User: The target is a carrier domain-containing protein from Stenotrophomonas: MNTELNLQDLRRLTAAHLGRPLEEIGSQQRLVEDLEIDSLEMHALLIQIEEAGGTLPDAEALRDVVTLADLYRAMVGPDAPPWSA

The starting design is a 65-residue minibinder: SNKRISVYGALEENFPRDLERMKREFIREHGGKPSKEEMKKFEKKMSKLKKRHRKFLEEVERELQ

How does it sit?

Advisor: Its opening loop runs along target R30, V32 and E33. On its first helix, V7, Y8 and L11 gather around target M42 and L62, while F15, L19 and M22 cover target L40. Its second helix passes target H43, I47 and A59. Nothing here is measured: the structures are computed, and each effect comes from comparing predicted interfaces.

User: Starting from that binder, is Y8M+L11Q favourable or unfavourable for binding?

Advisor: Strongly unfavourable, by prediction. Binder Y8 lies against target A59, L62 and R63, and binder L11 against target S39, M42 and H43. The mutant cannot be placed reliably. Losing a ring and a hydrophobic side chain together probably weakens the centre of the interface, so the starting design remains the current lead.

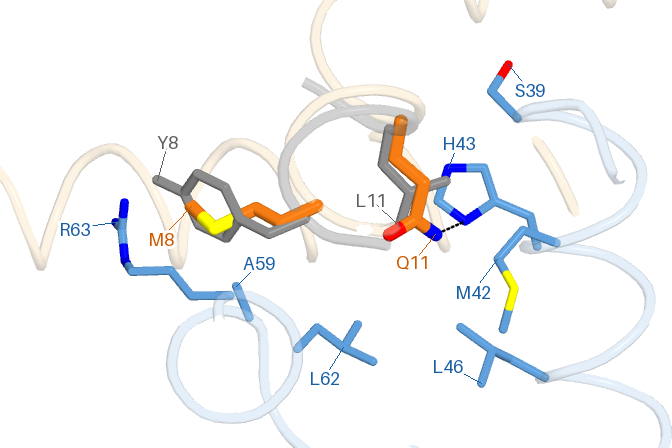
Y8M+L11Q beside target S39, M42, H43, L62 and R63, with old side chains gray, new ones orange and target residues blue. Each close-up shows one of several predicted models, with close polar atoms joined by dashes; the description keeps to bonds found in a majority of the models.

User: Can M22L+L49K be regarded as beneficial?

Advisor: No, it is predicted to be very detrimental. Binder L22 still reaches target L40, but K49 gives up leucine's contacts with target H43 and A44 and only grazes L40. Binder L19 also leaves that residue. A charge may suit this patch poorly, though the swaps' effects cannot be separated.

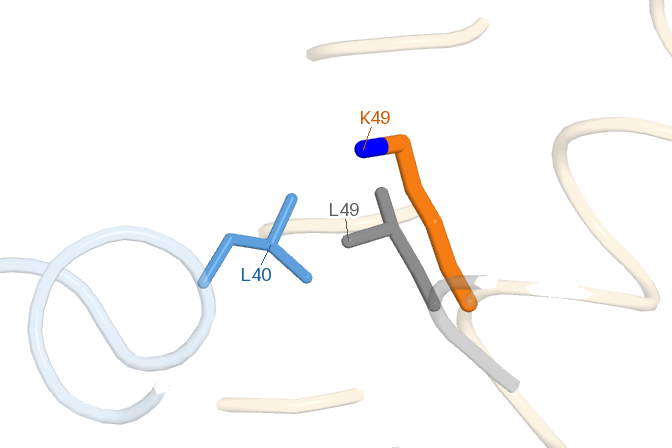
L49K near target L40, with the old binder laid onto the new pose.

User: What's the likely effect of L19M+H53P?

Advisor: Likely a large loss in binding. Binder L19 normally touches target L40, and binder H53 hydrogen-bonds to target H43. No dependable pose emerges for the mutant. Proline cannot supply that bond and tends to disrupt helices, making it the plausible culprit, though L19M may contribute.

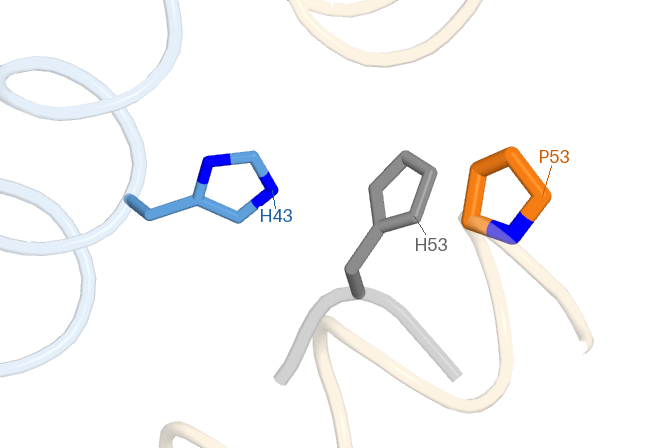
H53P beside target H43.

User: What's the effect of E63M on binding?

Advisor: Positive, in the prediction. Binder E63 sits close to two other acids, target D58 and E60. Methionine keeps the contacts with target A59 and E60 and adds target R63. Relief of repulsion and extra packing probably outweigh two lost hydrogen bonds, from the glutamate to target E60's backbone and from binder Y8 to target R63. This mutant becomes the current lead.

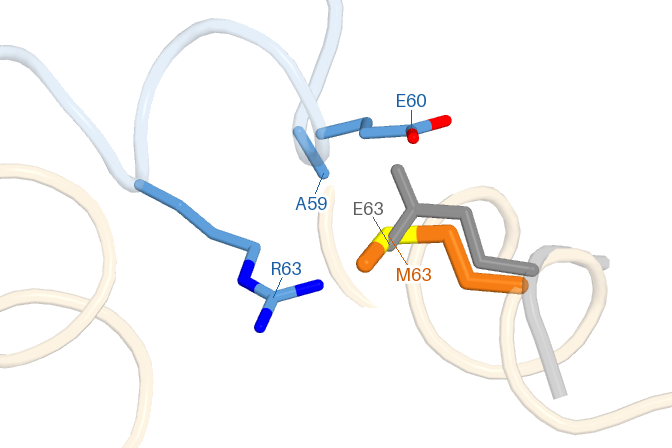
E63M beside target A59, E60 and R63.

User: Is E59I+M63Y likely to make that binder stickier?

Advisor: No, likely much less sticky. Binder I59 touches target A59 but loses glutamate's hydrogen bond to its backbone. Binder Y63 bonds to target D58 while giving up methionine's contacts with target A59 and R63, and binder Y8 also leaves A59. The poorer fit around that alanine may explain the drop. The current lead keeps E59 and M63.

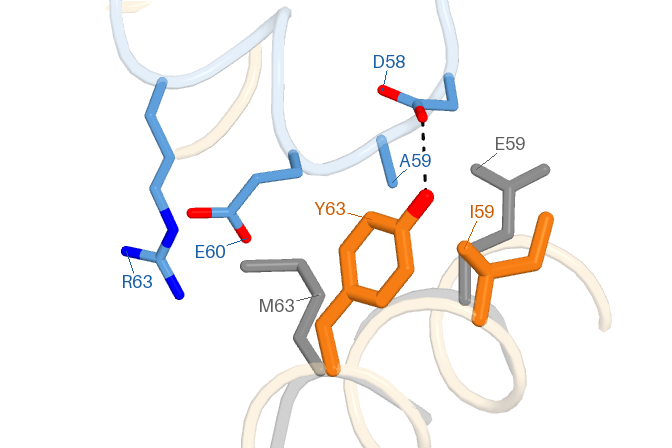
E59I+M63Y beside target D58, A59, E60 and R63.

User: Is S6A+D18N favourable or unfavourable?

Advisor: It is predicted to be strongly unfavourable. Binder A6 touches target R63, as serine does. Binder N18 escapes aspartate's charge clash with target D38 but loses the hydrogen bonds to target S39, and binder L11 and L19 slip off target S39 and L40, respectively. This pair alone cannot show which change matters.

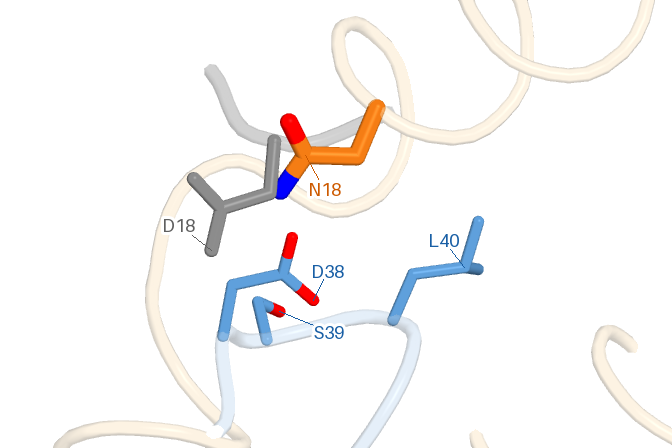
D18N beside target D38, S39 and L40.

User: Can K3R+R4N be regarded as beneficial?

Advisor: No, it looks inconsequential for predicted binding. Both binder positions keep their backbone hydrogen bonds, to target R30 and E33 respectively, and N4 touches target V66. Bonds made by the main chain can survive a change of side chain, which probably explains the tolerance. Neither swap is kept.

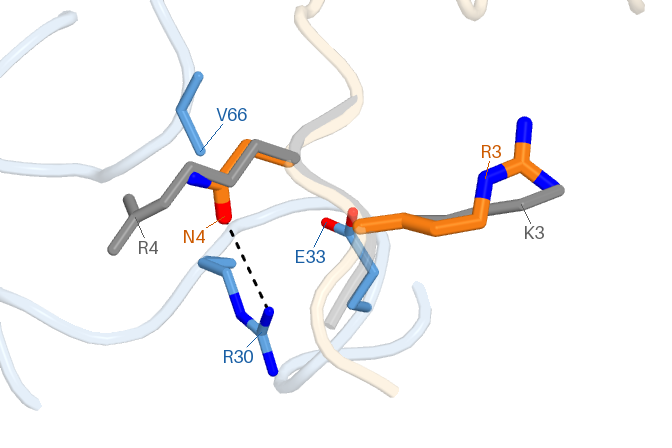
K3R+R4N beside target R30, E33 and V66.

User: What's the likely effect of H53Q?

Advisor: Likely a large loss in binding. Binder Q53 still rests against target H43, but histidine's hydrogen bond to it disappears, and the binder's first helix rearranges its contacts around target S39. Since this swap stands alone, it suggests that the ring's shape and bonding geometry matter, and that polarity is not enough.

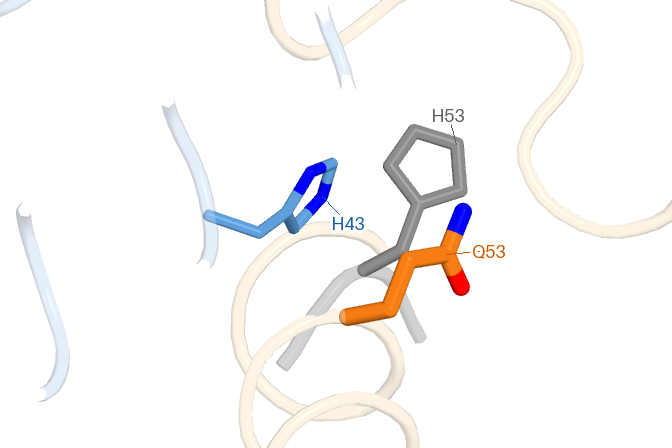
H53Q beside target H43.

User: What's the effect of A10Q+F56A?

Advisor: Negative, and heavily so in the prediction. Binder A10 only brushes target V32 and S39, while binder F56 covers target A59. The mutant has no trustworthy pose. Removing the ring may leave a cavity, or glutamine may fit badly; either could be responsible.

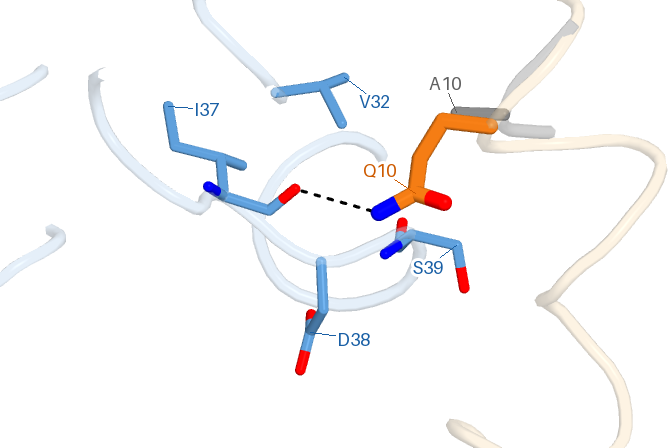
A10Q beside target V32, I37, D38 and S39.

User: Is E59Q likely to make the binder stickier?

Advisor: No, binding is likely unchanged. Binder Q59 keeps the contact with target D58 and the hydrogen bond to target A59's backbone, and also leans on that alanine. The charge seems dispensable when a similarly shaped polar side chain preserves the bond. The current lead retains E59.

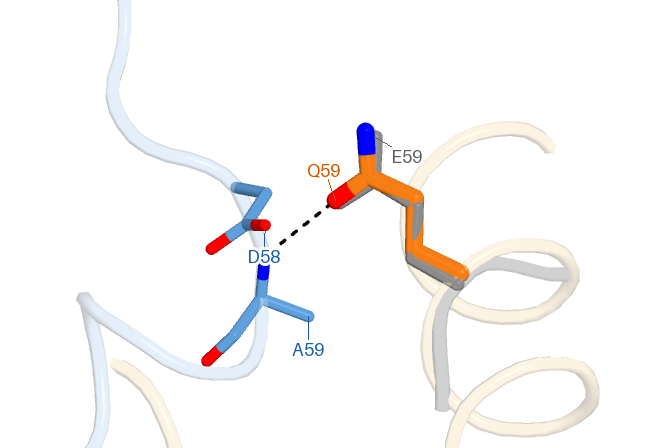
E59Q beside target D58 and A59.

User: Is F56W favourable or unfavourable?

Advisor: Strongly unfavourable, as modelled. Binder W56 keeps phenylalanine's contact with target A59 and adds target H43, while binder Y8 regains its hydrogen bond to target R63. Those gains do not explain the loss. The larger ring may be awkward to accommodate, but that is a guess.

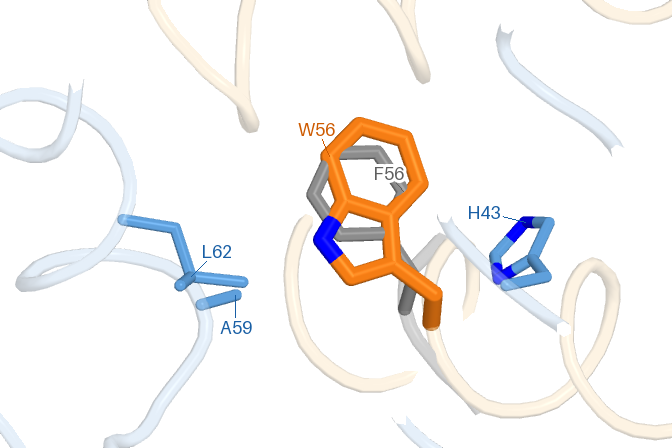
F56W beside target H43, A59 and L62.

User: Can L11P+K40E be regarded as beneficial?

Advisor: No, it is expected to be very detrimental. Binder K40 has no lasting contact with the target, whereas binder L11 nestles among target S39, M42 and H43. The mutant's placement is uncertain. Proline probably costs both that packing and the helix's regularity, although the charge reversal could matter too.

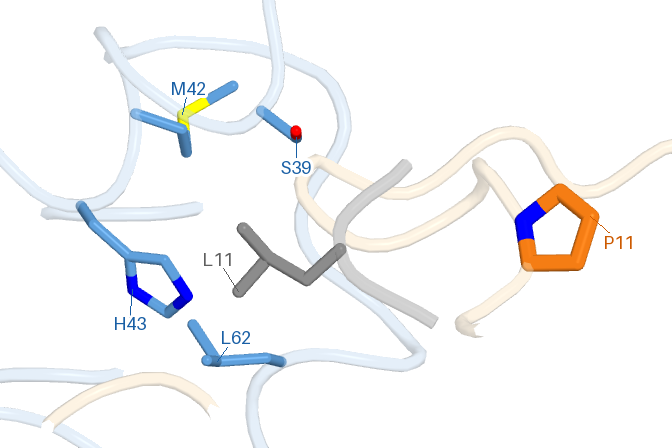
L11P near target S39, M42, H43 and L62, with the mutant laid onto the earlier design's pose.

User: What's the likely effect of D18N alone?

Advisor: Likely no real change in binding. The hydrogen bonds to target S39 go, as does binder R21's salt bridge with target D38. However, the repulsion from D38 also goes, and binder A10 and L11 find new contacts, so the effects may cancel. This points to S6A, alone or in combination, as the source of the earlier pair's loss, though its contacts don't show why. D18 stays.

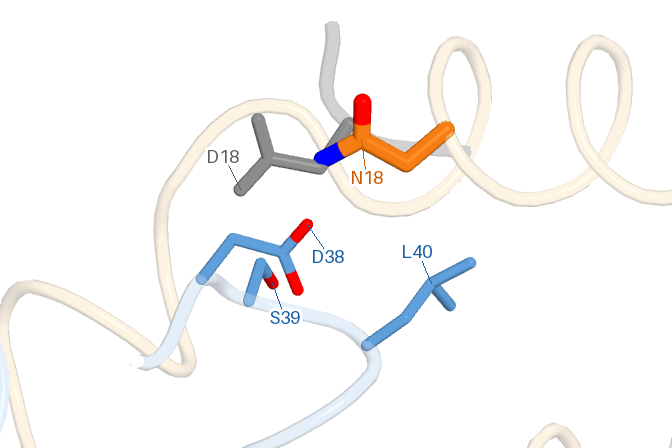
D18N beside target D38, S39 and L40.

User: What's the effect of A10L+M22H?

Advisor: Positive for predicted binding. Where alanine hardly reaches, binder L10 fits against target V32, D38, S39 and M42. Binder H22 keeps methionine's contact with target L40 and adds a hydrogen bond to target D38, while binder M46 also meets L40. Filling a gap and partnering an acid could both help, and neither swap can take sole credit. Both join E63M in the current lead.

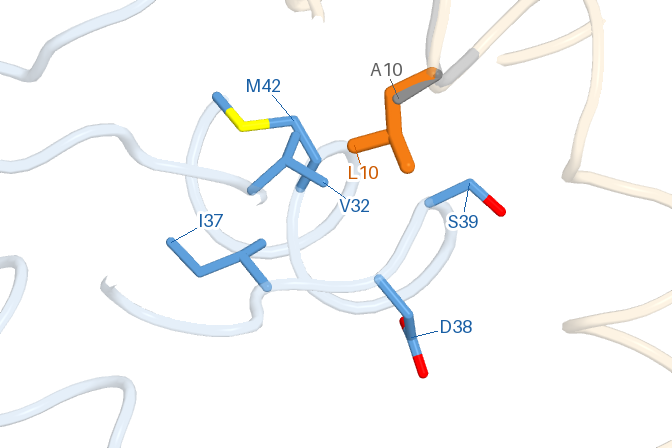
A10L beside target V32, I37, D38, S39 and M42.

User: Is R4E+F15N likely to make that binder stickier?

Advisor: No, likely far less sticky. Binder E4 touches target R30 and V66 but loses the backbone bond to target E33. Binder N15 makes a backbone bond to target S39, yet no longer covers target L40 and H43 as phenylalanine does. Both the missing ring and an added acid near E33 are plausible causes.

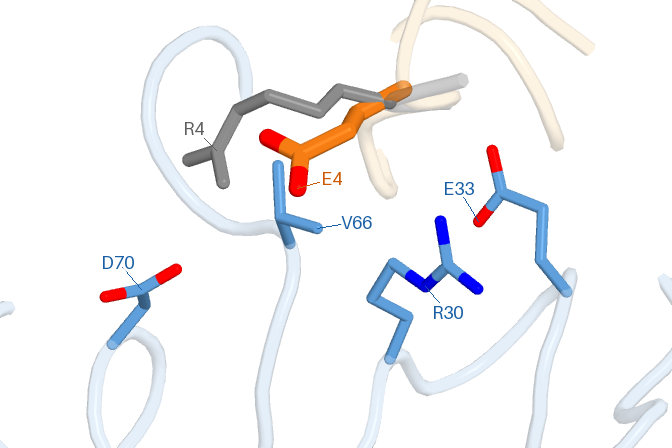
R4E beside target R30, E33, V66 and D70.

User: Is I5V favourable or unfavourable?

Advisor: Neither; the prediction looks neutral. Binder V5 matches isoleucine's contacts with target V32 and E33, including the backbone hydrogen bond. The smaller branched side chain appears sufficient, but the current lead keeps I5.

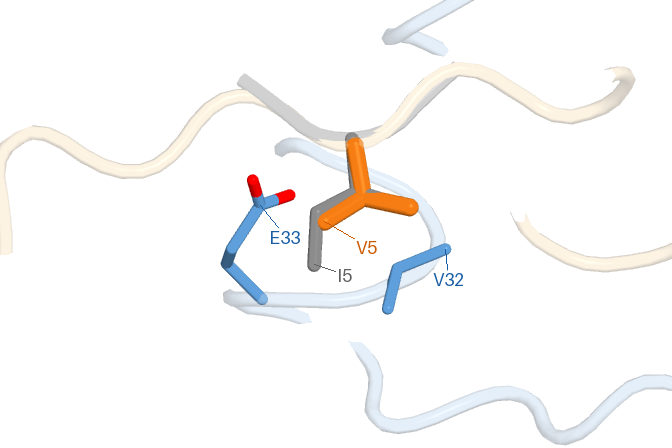
I5V beside target V32 and E33.

User: Can K3P be regarded as beneficial?

Advisor: No, it is predicted to be inconsequential. Binder P3 loses lysine's backbone bond to target R30 and only skims target E33. That bond at the loop's edge seems to contribute little. The swap is not carried forward.

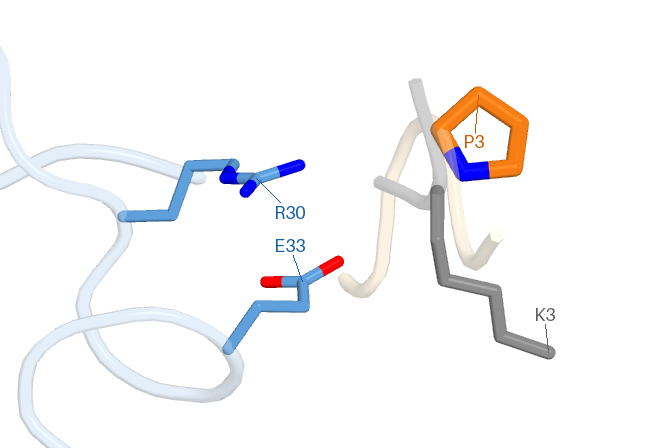
K3P beside target R30 and E33.

User: What's the likely effect of L11N+R21Y?

Advisor: Likely a large loss in binding. Binder N11 only grazes target S39, giving up leucine's contacts with target M42 and H43, and binder Y21 loses arginine's salt bridge with target D38. Binder R4 and Y8 also lose backbone bonds, suggesting a wider loosening. Every mutant that replaces L11 fares badly, though each carries a second swap.

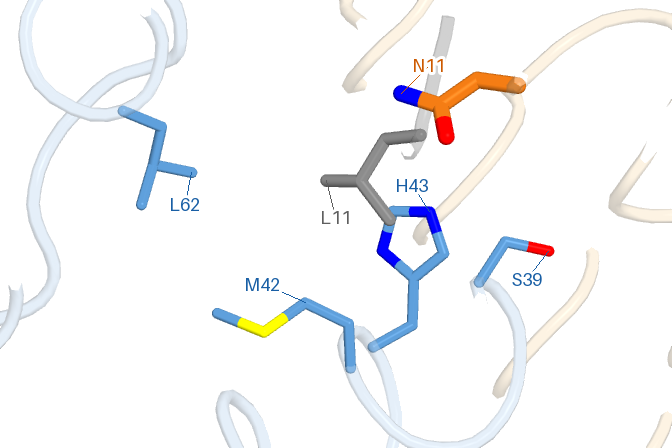
L11N beside target S39, M42, H43 and L62.

User: Which design comes out best, and what does this target want?

Advisor: The best is A10L+M22H+E63M, predicted to bind better than the start, with a confidently modelled interface: SNKRISVYGLLEENFPRDLERHKREFIREHGGKPSKEEMKKFEKKMSKLKKRHRKFLEEVERMLQ

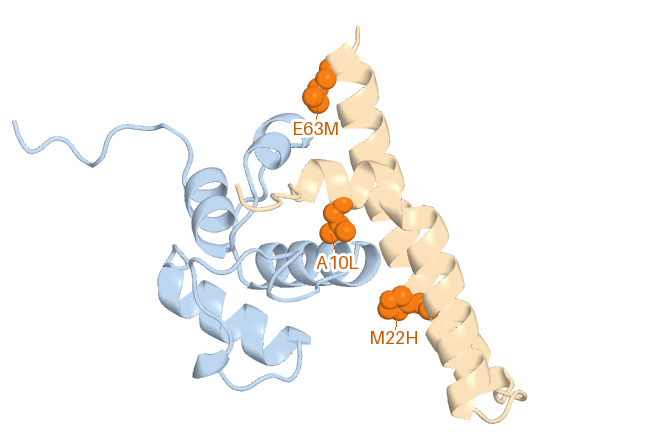
The final complex, with the target pale blue, the binder pale orange and side chains that differ from the start as orange spheres.

The predictions favor a hydrophobic centre, with binder V7, Y8, L10 and L11 around target V32, M42 and L62, and binder F15, L19 and L49 over target L40. Much of that evidence comes from contacts and paired swaps. Single swaps give firmer guidance: histidine at binder 53 to bond with target H43, phenylalanine over tryptophan at 56, and methionine over glutamate at 63, beside target D58 and E60.

At the rim, the predictions favor partners for target D38, such as binder R21 and H22, and a polar side chain at binder 59 that can bond to target A59's backbone. Binder positions 3 to 5 and 18 tolerate some changes, while S6 is safer kept. The changes to avoid appear to be prolines in the contacting helices, polar or charged replacements for the central hydrophobic residues, and extra bulk at binder 56.